The binder covers a surface of the tellurium resistance protein TerD from Serratia marcescens where aromatic loop residues and a nonpolar stretch of helix form a hydrophobic patch, bordered by polar and acidic side chains.

Target sequence: MSVSLSKGGNVSLSKAAPSMKNVLVGLGWDARSTDGQDFDLDASAFLLASNGKVRGDSDFIFYNNLTSSDGSVTHTGDNRTGEGDGDDESLKIKLDAVPSEVDKIIFVVTIHDAQARRQSFGQVSGAFIRLVNDDNQTEVARYDLTEDASTETAMLFGELYRHNGEWKFRAVGQGYAGGLASVCAQYGINAS

Starting minibinder, 63 residues in three helices: SEEEQENQVILAFANMFQRNMAKAKKKGEDSPEAVEKKMRGFVAMFDSDEAREKLKEEIRKRQ

A model of the two together, with the target as the first chain:
């Protein structure tokens, strides 16, 4: 049975799925808007070192950089929306391939053209992040984001992180007012 | 400063675009239409018109 997480809650993957090596991270949302243009959302991931920053821009995984340089994290693109129930985008993670320098992998969803469409995460419903043991296709954990009066256009849904030699997952639900650029800047994307 | 950090993100995206184009050129996938589509995809990652125009300019400088 899947562990349902509240905002800020966490679960040990070694306890919830002791033999899991391959994780599918599924992200979903209701793309239907009540009185405007439908939402166009994209999922991305950042592989973060112990200083809380990417090691280089190749650790920013999105639709124009689908696989981390080490091969541990792969964005599956949009083709998964026609096969899995409810997941609009997904990423696959080979836990044993994640370099030891990487402490954390965060999963961020952003709204395309949000400013022009006057959209924010306060208007999005049905948003969730879930972890699936890709070795046997069982859901291990799930976080359903509750709506709040957010004006942000980028949202950190959840994170995988190392703690005492094991992987854990945390439900986050934190918004970013400056959108994707703000997230990129905060997590160390730069030209230097 | 926030402005300096945003500018650094824009420059990073321009560098990523150039690396993507170099890979596409080696594979023969760099038709003018494909290049334009890829550029629009990178530009669309930014919400503000100001940031989008800055990225377009930085991409032009690298061509």
């Amino acid at each position: 049975m899947s562990v349902s997480l509240s905002k800020g809650g966490n679960v040990s993957l070694s306890k919830a799925a002791p033999s899991m090596k391959n994780v599918l991270v599924g992200l979903g949302w209701d793309a239907r808007s009540t009185d405007g243009q439908d939402f166009d959302l994209d999922a991305s991931a950042f592989l973060l070192a112990s200083n809380g920053k990417v090691r280089g821009d190749s650790d920013f995984i999105f639709y124009n950089n689908l696989t981390s340089s080490d091969g541990s994290v792969t964005h599956t693109g949009d083709n998964r929306t026609g096969e899995g129930d409810g997941d609009d985008e997904s990423l696959k993670i080979k836990l044993d391939a994640v370099p030891s320098e990487v402490d954390k992998i965060i999963f961020v969803v952003t709204i395309h053209d949000a400013q022009a469409r006057r959209q924010s995460f306060g208007q999005v419903s049905g948003a969730f992040i879930r972890l699936v043991n890709d070795d046997n296709q069982t859901e291990v954990a799930r976080y359903d984001l509750t709506e709040d009066a957010s004006t942000e256009t980028a949202m950190l849904f959840g994170e995988l992180y190392r703690h005492n030699g094991e992987w854990k997952f945390r439900a986050v639900g934190q918004g970013y007012a400056g959108g994707l650029a703000s997230v990129c800047a905060q997590y160390g994307i730069n030209a230097s | 400063s926030e402005e300096e950090q945003e500018n650094q993100v824009i420059l990073a995206f321009a560098n990523m675009f150039q690396r993507n184009m170099a890979k596409a050129k080696k594979k023969g996938e760099d038709s003018p239409e494909a290049v334009e589509k890829k550029m629009r995809g990178f530009v669309a990652m930014f919400d503000s018109d100001e940031a989008r125009e800055k990225l377009k300019e930085e991409i032009r400088k690298r061509q």

From binder helix 1, V9, F13 and M16 cover target F60, F62, C184 and A185. Helix 2 lies along target Y63 and N64, and the loop after it approaches target Q115. All structures and outcomes here come from computation, and none has been checked by experiment. Each design is made from, and compared with, the best so far, called the working design.

## Design 1: R40E

Binder R40, in helix 2, has no lasting contact with the target. Reversing its charge leaves predicted affinity about the same. Glutamate finds no partner either, which probably explains the indifference, and the starting sequence remains the working design.

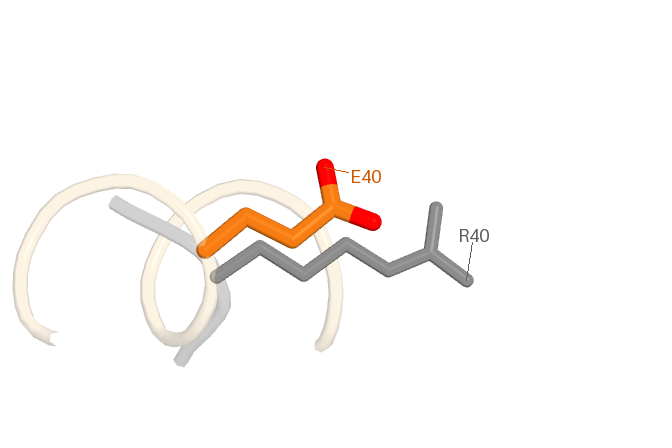
R40E, with the old side chain gray and the new one orange; target residues, blue in close-ups, are too distant to appear here. These views use one predicted model apiece and draw its polar contacts as dashes; the description keeps to bonds found in a majority of the models.

## Design 2: D47E

In the binder's loop, D47 hydrogen-bonds to the backbone of target A114 and rests against Q115. Predicted affinity rises slightly with glutamate, and D47E is carried forward. E47 trades those contacts for a hydrogen bond to target T153, plausibly reached through its extra methylene group.

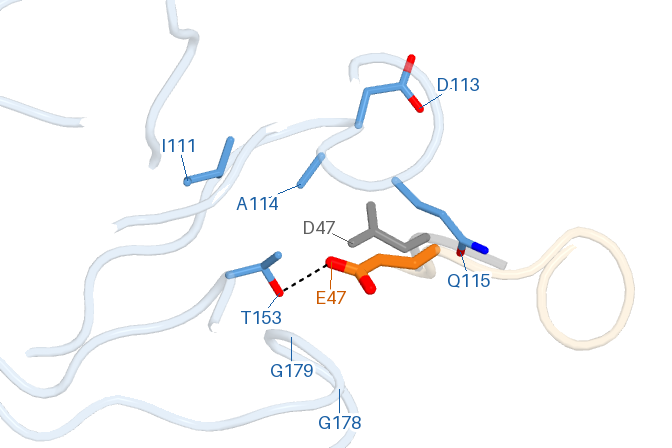
D47E among target residues including A114, Q115 and T153.

## Design 3: A44S

A44 in binder helix 2 only grazes target H112. Serine is predicted to be tolerated, without benefit, so alanine stays. S44 hydrogen-bonds to target Y63 and makes a backbone hydrogen bond with H112, but binder N20 and K38 lose their bonds to target N64. Gains and losses may cancel.

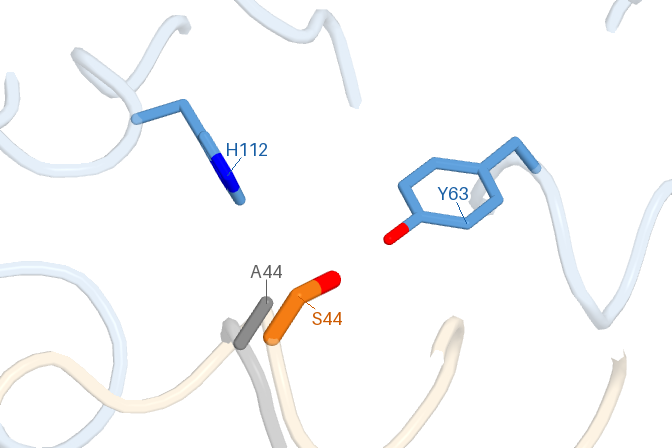
A44S beside target Y63 and H112.

## Design 4: A12Q

A12, in binder helix 1, sits against target N190. Predicted affinity falls sharply, and the replacement is dropped. The binder can no longer be placed reliably, so there are no new contacts to inspect. A likely reason is that glutamine needs more room than this close approach allows.

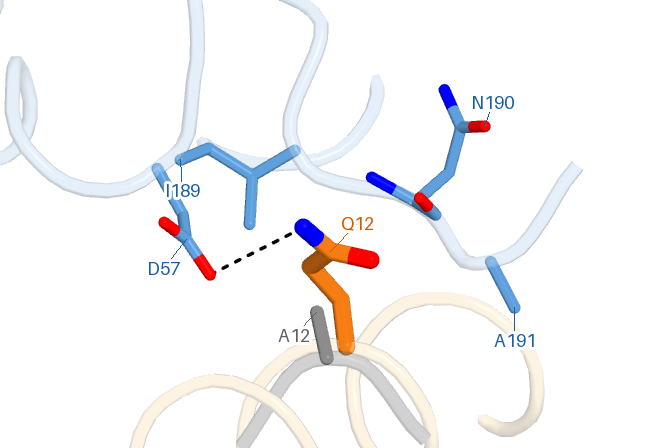
A12Q with target D57, I189, N190 and A191.

## Design 5: G41S and S48G

G41 in binder helix 2 makes a backbone hydrogen bond with target Y63, while loop residue S48 brushes target Q115. The pair is predicted to be advantageous and joins the working design. S41 hydrogen-bonds to target N64, G48 has no regular partner, and binder E47 loses its bond to T153. The added hydroxyl may help, as may a more flexible loop, but neither replacement is tested alone.

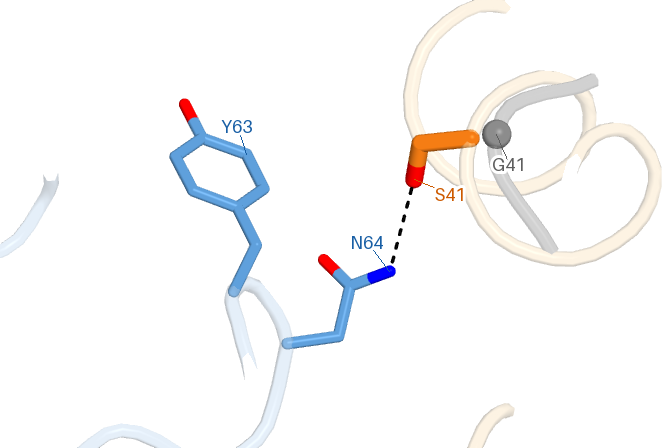
G41S next to target Y63 and N64.

## Design 6: K25R and K26E

Neither of these lysines in binder helix 1 engages the target. Predicted affinity holds steady, and the pair is not kept. A few contacts shift elsewhere, but both new side chains stay out of the interface, where their charge presumably matters little.

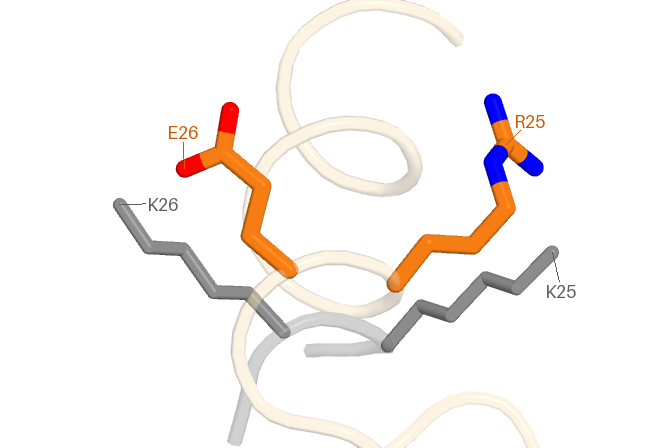
K25R and K26E, with no target residue near enough to draw.

## Design 7: F42M and E47N

F42 in binder helix 2 leans on target N64, and loop residue E47 now hydrogen-bonds to the backbone of target A114. Together the replacements are predicted to be damaging and are discarded. Both new residues preserve those contacts and add others, yet binder K38 and S41 lose their bonds to N64, and F46 leaves target A181. The rigid ring may help position helix 2, though the blame could lie with either change.

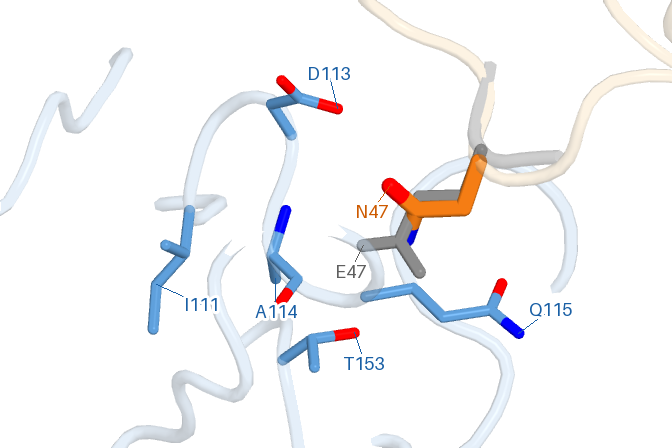
E47N with target residues including A114, Q115 and T153.

## Design 8: F13M and A44P

Binder F13 presses against target F60 and C184, while A44 has only a glancing contact with target H112. Predicted affinity rises, and both replacements enter the working design. M13 retains the F60 contact and P44 settles against H112. Binder V9 also gains target A181, M45 gains F60, and M16 exchanges F60 for N65. Flexible methionine may let its neighbours seat better while proline offers histidine a nonpolar surface; this comparison cannot separate the two.

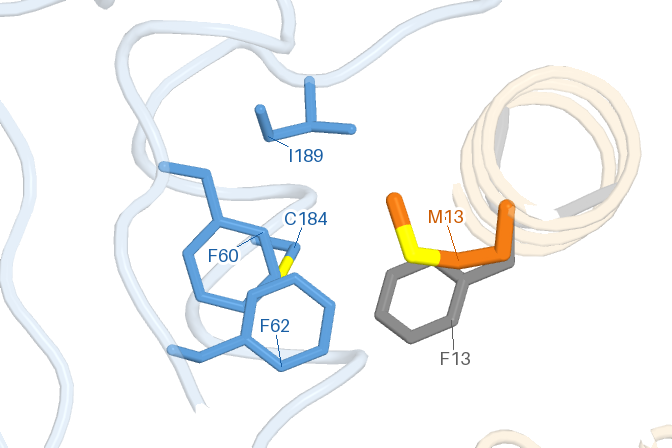
F13M with target F60, F62, C184 and I189.

## Design 9: K26E and K56R

Binder K26 and K56, in helices 1 and 3, lie outside the interface. Replacing them makes no appreciable difference to predicted affinity. The new residues also lack target partners, and the working design stands.

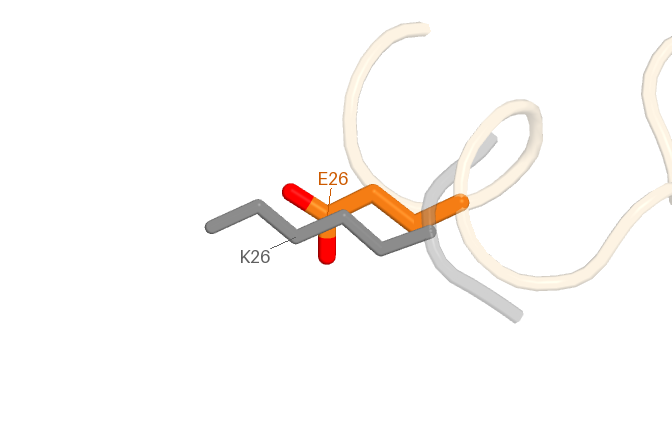
K26E, with no target residue in drawing range.

## Design 10: K26E and E57Q

Like K26, E57 in binder helix 3 makes no sustained target contact. This pair is predicted to be tolerated but is not adopted. Neither new side chain engages the target, and binder E47 loses its bond to T153 at no evident net cost.

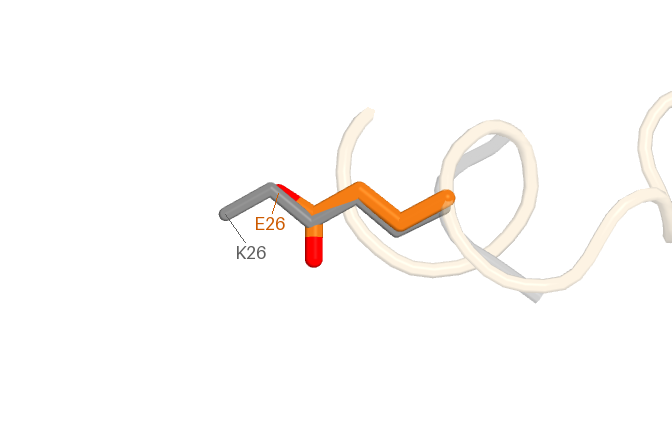
K26E, too far from the target for any of its residues to be shown.

## Design 11: N20S and S41E

Binder N20, in helix 1, hydrogen-bonds to the backbone of target N64; S41 also bonds to N64 and makes a backbone hydrogen bond with Y63. Predicted affinity falls, so neither replacement is kept. S20 still bonds to N64, but E41 gives up that link and lies against Y63, and binder M45 loses target F62. Glutamate may be too long for this spot, although N20S could contribute.

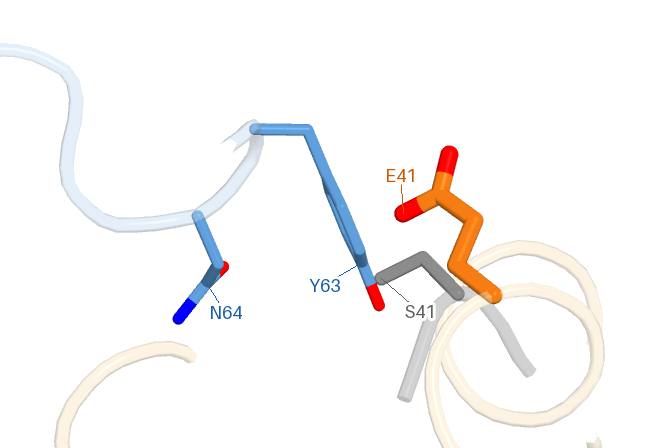
S41E alongside target Y63 and N64.

## Design 12: E57Q

Binder E57, clear of the target, is now replaced alone. Predicted affinity is essentially unchanged, and glutamate stays. Q57 has no target partner either, suggesting that this charge is unimportant to the interface.

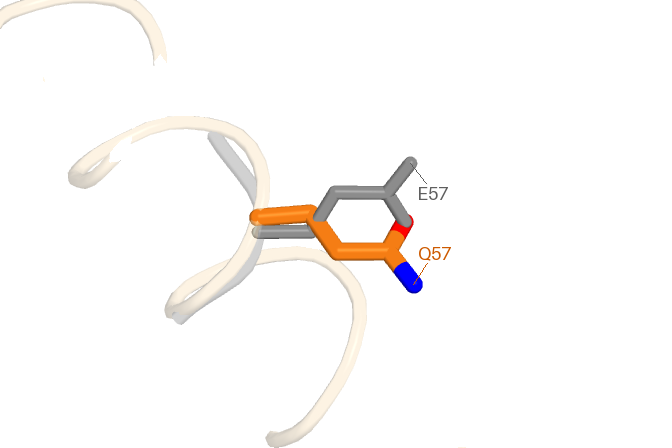
E57Q, with no target residue close enough to appear.

## Design 13: M16Y and E47N

Binder M16 nestles against target D57, F62 and N65. E47 now hydrogen-bonds to target Q115, T153 and the backbone of G179, and touches G178. The pair is predicted to be severely damaging and is rejected. No dependable bound arrangement emerges. Tyrosine's bulky, polar ring may not fit where methionine does, but its effect is not isolated from E47N.

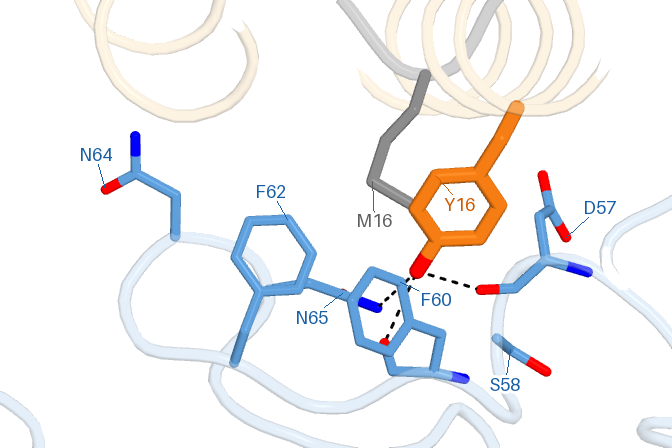
M16Y amid target residues including D57, F62 and N65.

## Design 14: E47Q

This replacement keeps the size of binder E47 but removes the charge it brings to target Q115, T153, G178 and G179. Predicted affinity falls, and E47 is retained. Glutamine only skims those residues, and binder M45 loses target F62. An amide may substitute poorly for a carboxylate here, though that does not show that charge is required.

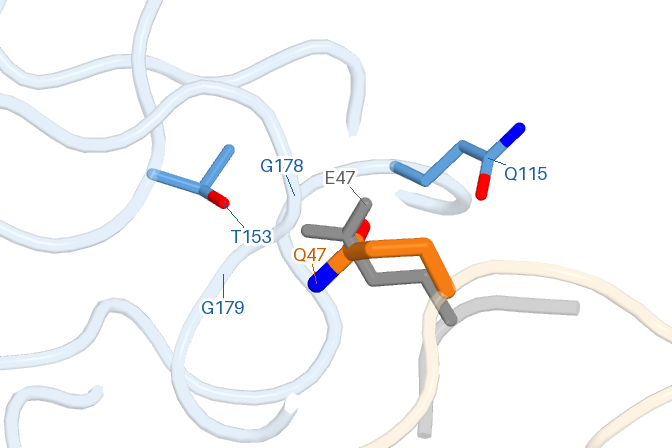
E47Q with target Q115, T153, G178 and G179.

## Design 15: E47S

Binder E47, with the same network of hydrogen bonds, is shortened to serine. The change is predicted to be tolerated, leaving the working design as it is. S47 makes only faint contact with target Q115, so the network appears dispensable. Contacts at this position do not explain why serine fares better than glutamine.

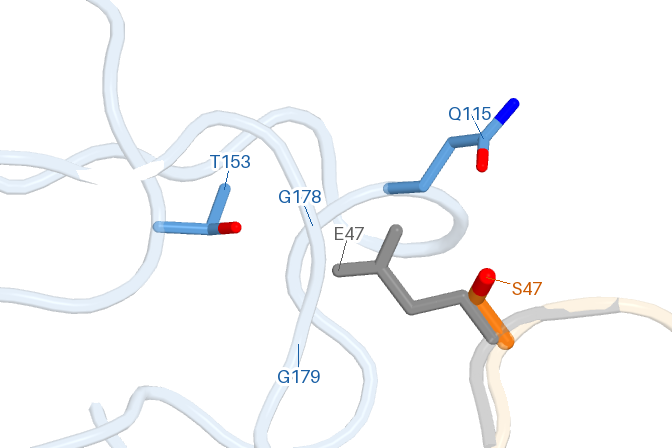
E47S with target Q115, T153, G178 and G179.

## Design 16: M13F

Binder M13, resting on target F60, reverts to phenylalanine while P44 remains. Predicted affinity falls steeply, so methionine stays. The ring regains target C184, but binder V9 loses A181, M16 loses N65 and P44 loses H112. Its rigid bulk may hold neighbouring residues off the surface. This isolates the value of M13 when P44 is present, without establishing any benefit from proline itself.

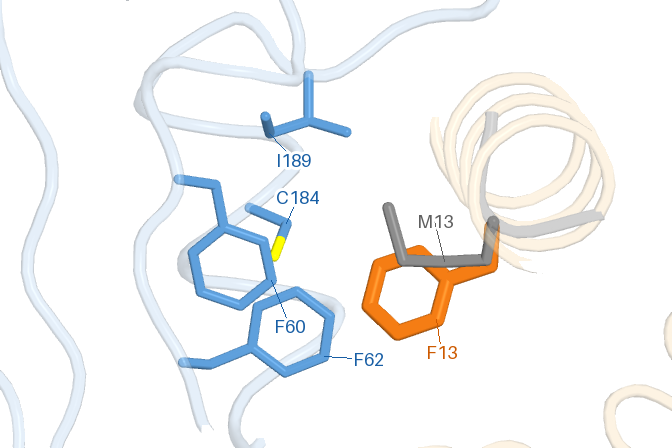
M13F with target F60, F62, C184 and I189.

## What the target wants

Design 8 is the best overall, with predicted affinity far above the start. It carries F13M, G41S, A44P, D47E and S48G.

Final sequence: SEEEQENQVILAMANMFQRNMAKAKKKGEDSPEAVEKKMRSFVPMFEGDEAREKLKEEIRKRQ

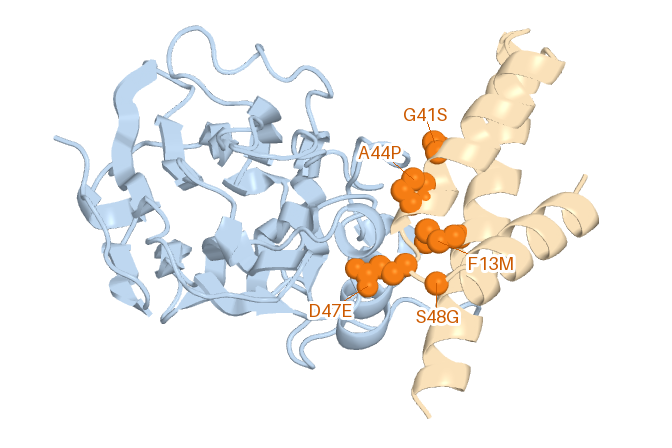
The final complex, with the target pale blue, the binder pale orange and side chains that differ from the start as orange spheres.

The predictions favor a pliable hydrophobic centre, with binder V9, M13, M16, M45 and F46 covering target F60, F62 and the helix around A181. The clearest preferences are methionine over phenylalanine at 13, at least alongside P44, and small alanine over glutamine at 12.

Around this centre, the favored design offers target N64 hydrogen bonds from binder N20, K38 and S41, with F42 packed alongside. Binder R19 and R52 form salt bridges with target D57 and D113, though neither arginine is varied. Position 47 accepts glutamate or serine more readily than glutamine.

The predictions argue against extra bulk at binder 12 and 13 and, less certainly because the replacements are paired, against tyrosine at 16, glutamate at 41 and methionine at 42. The replacements tried away from the interface, at 25, 26, 40, 56 and 57, bring no predicted gain.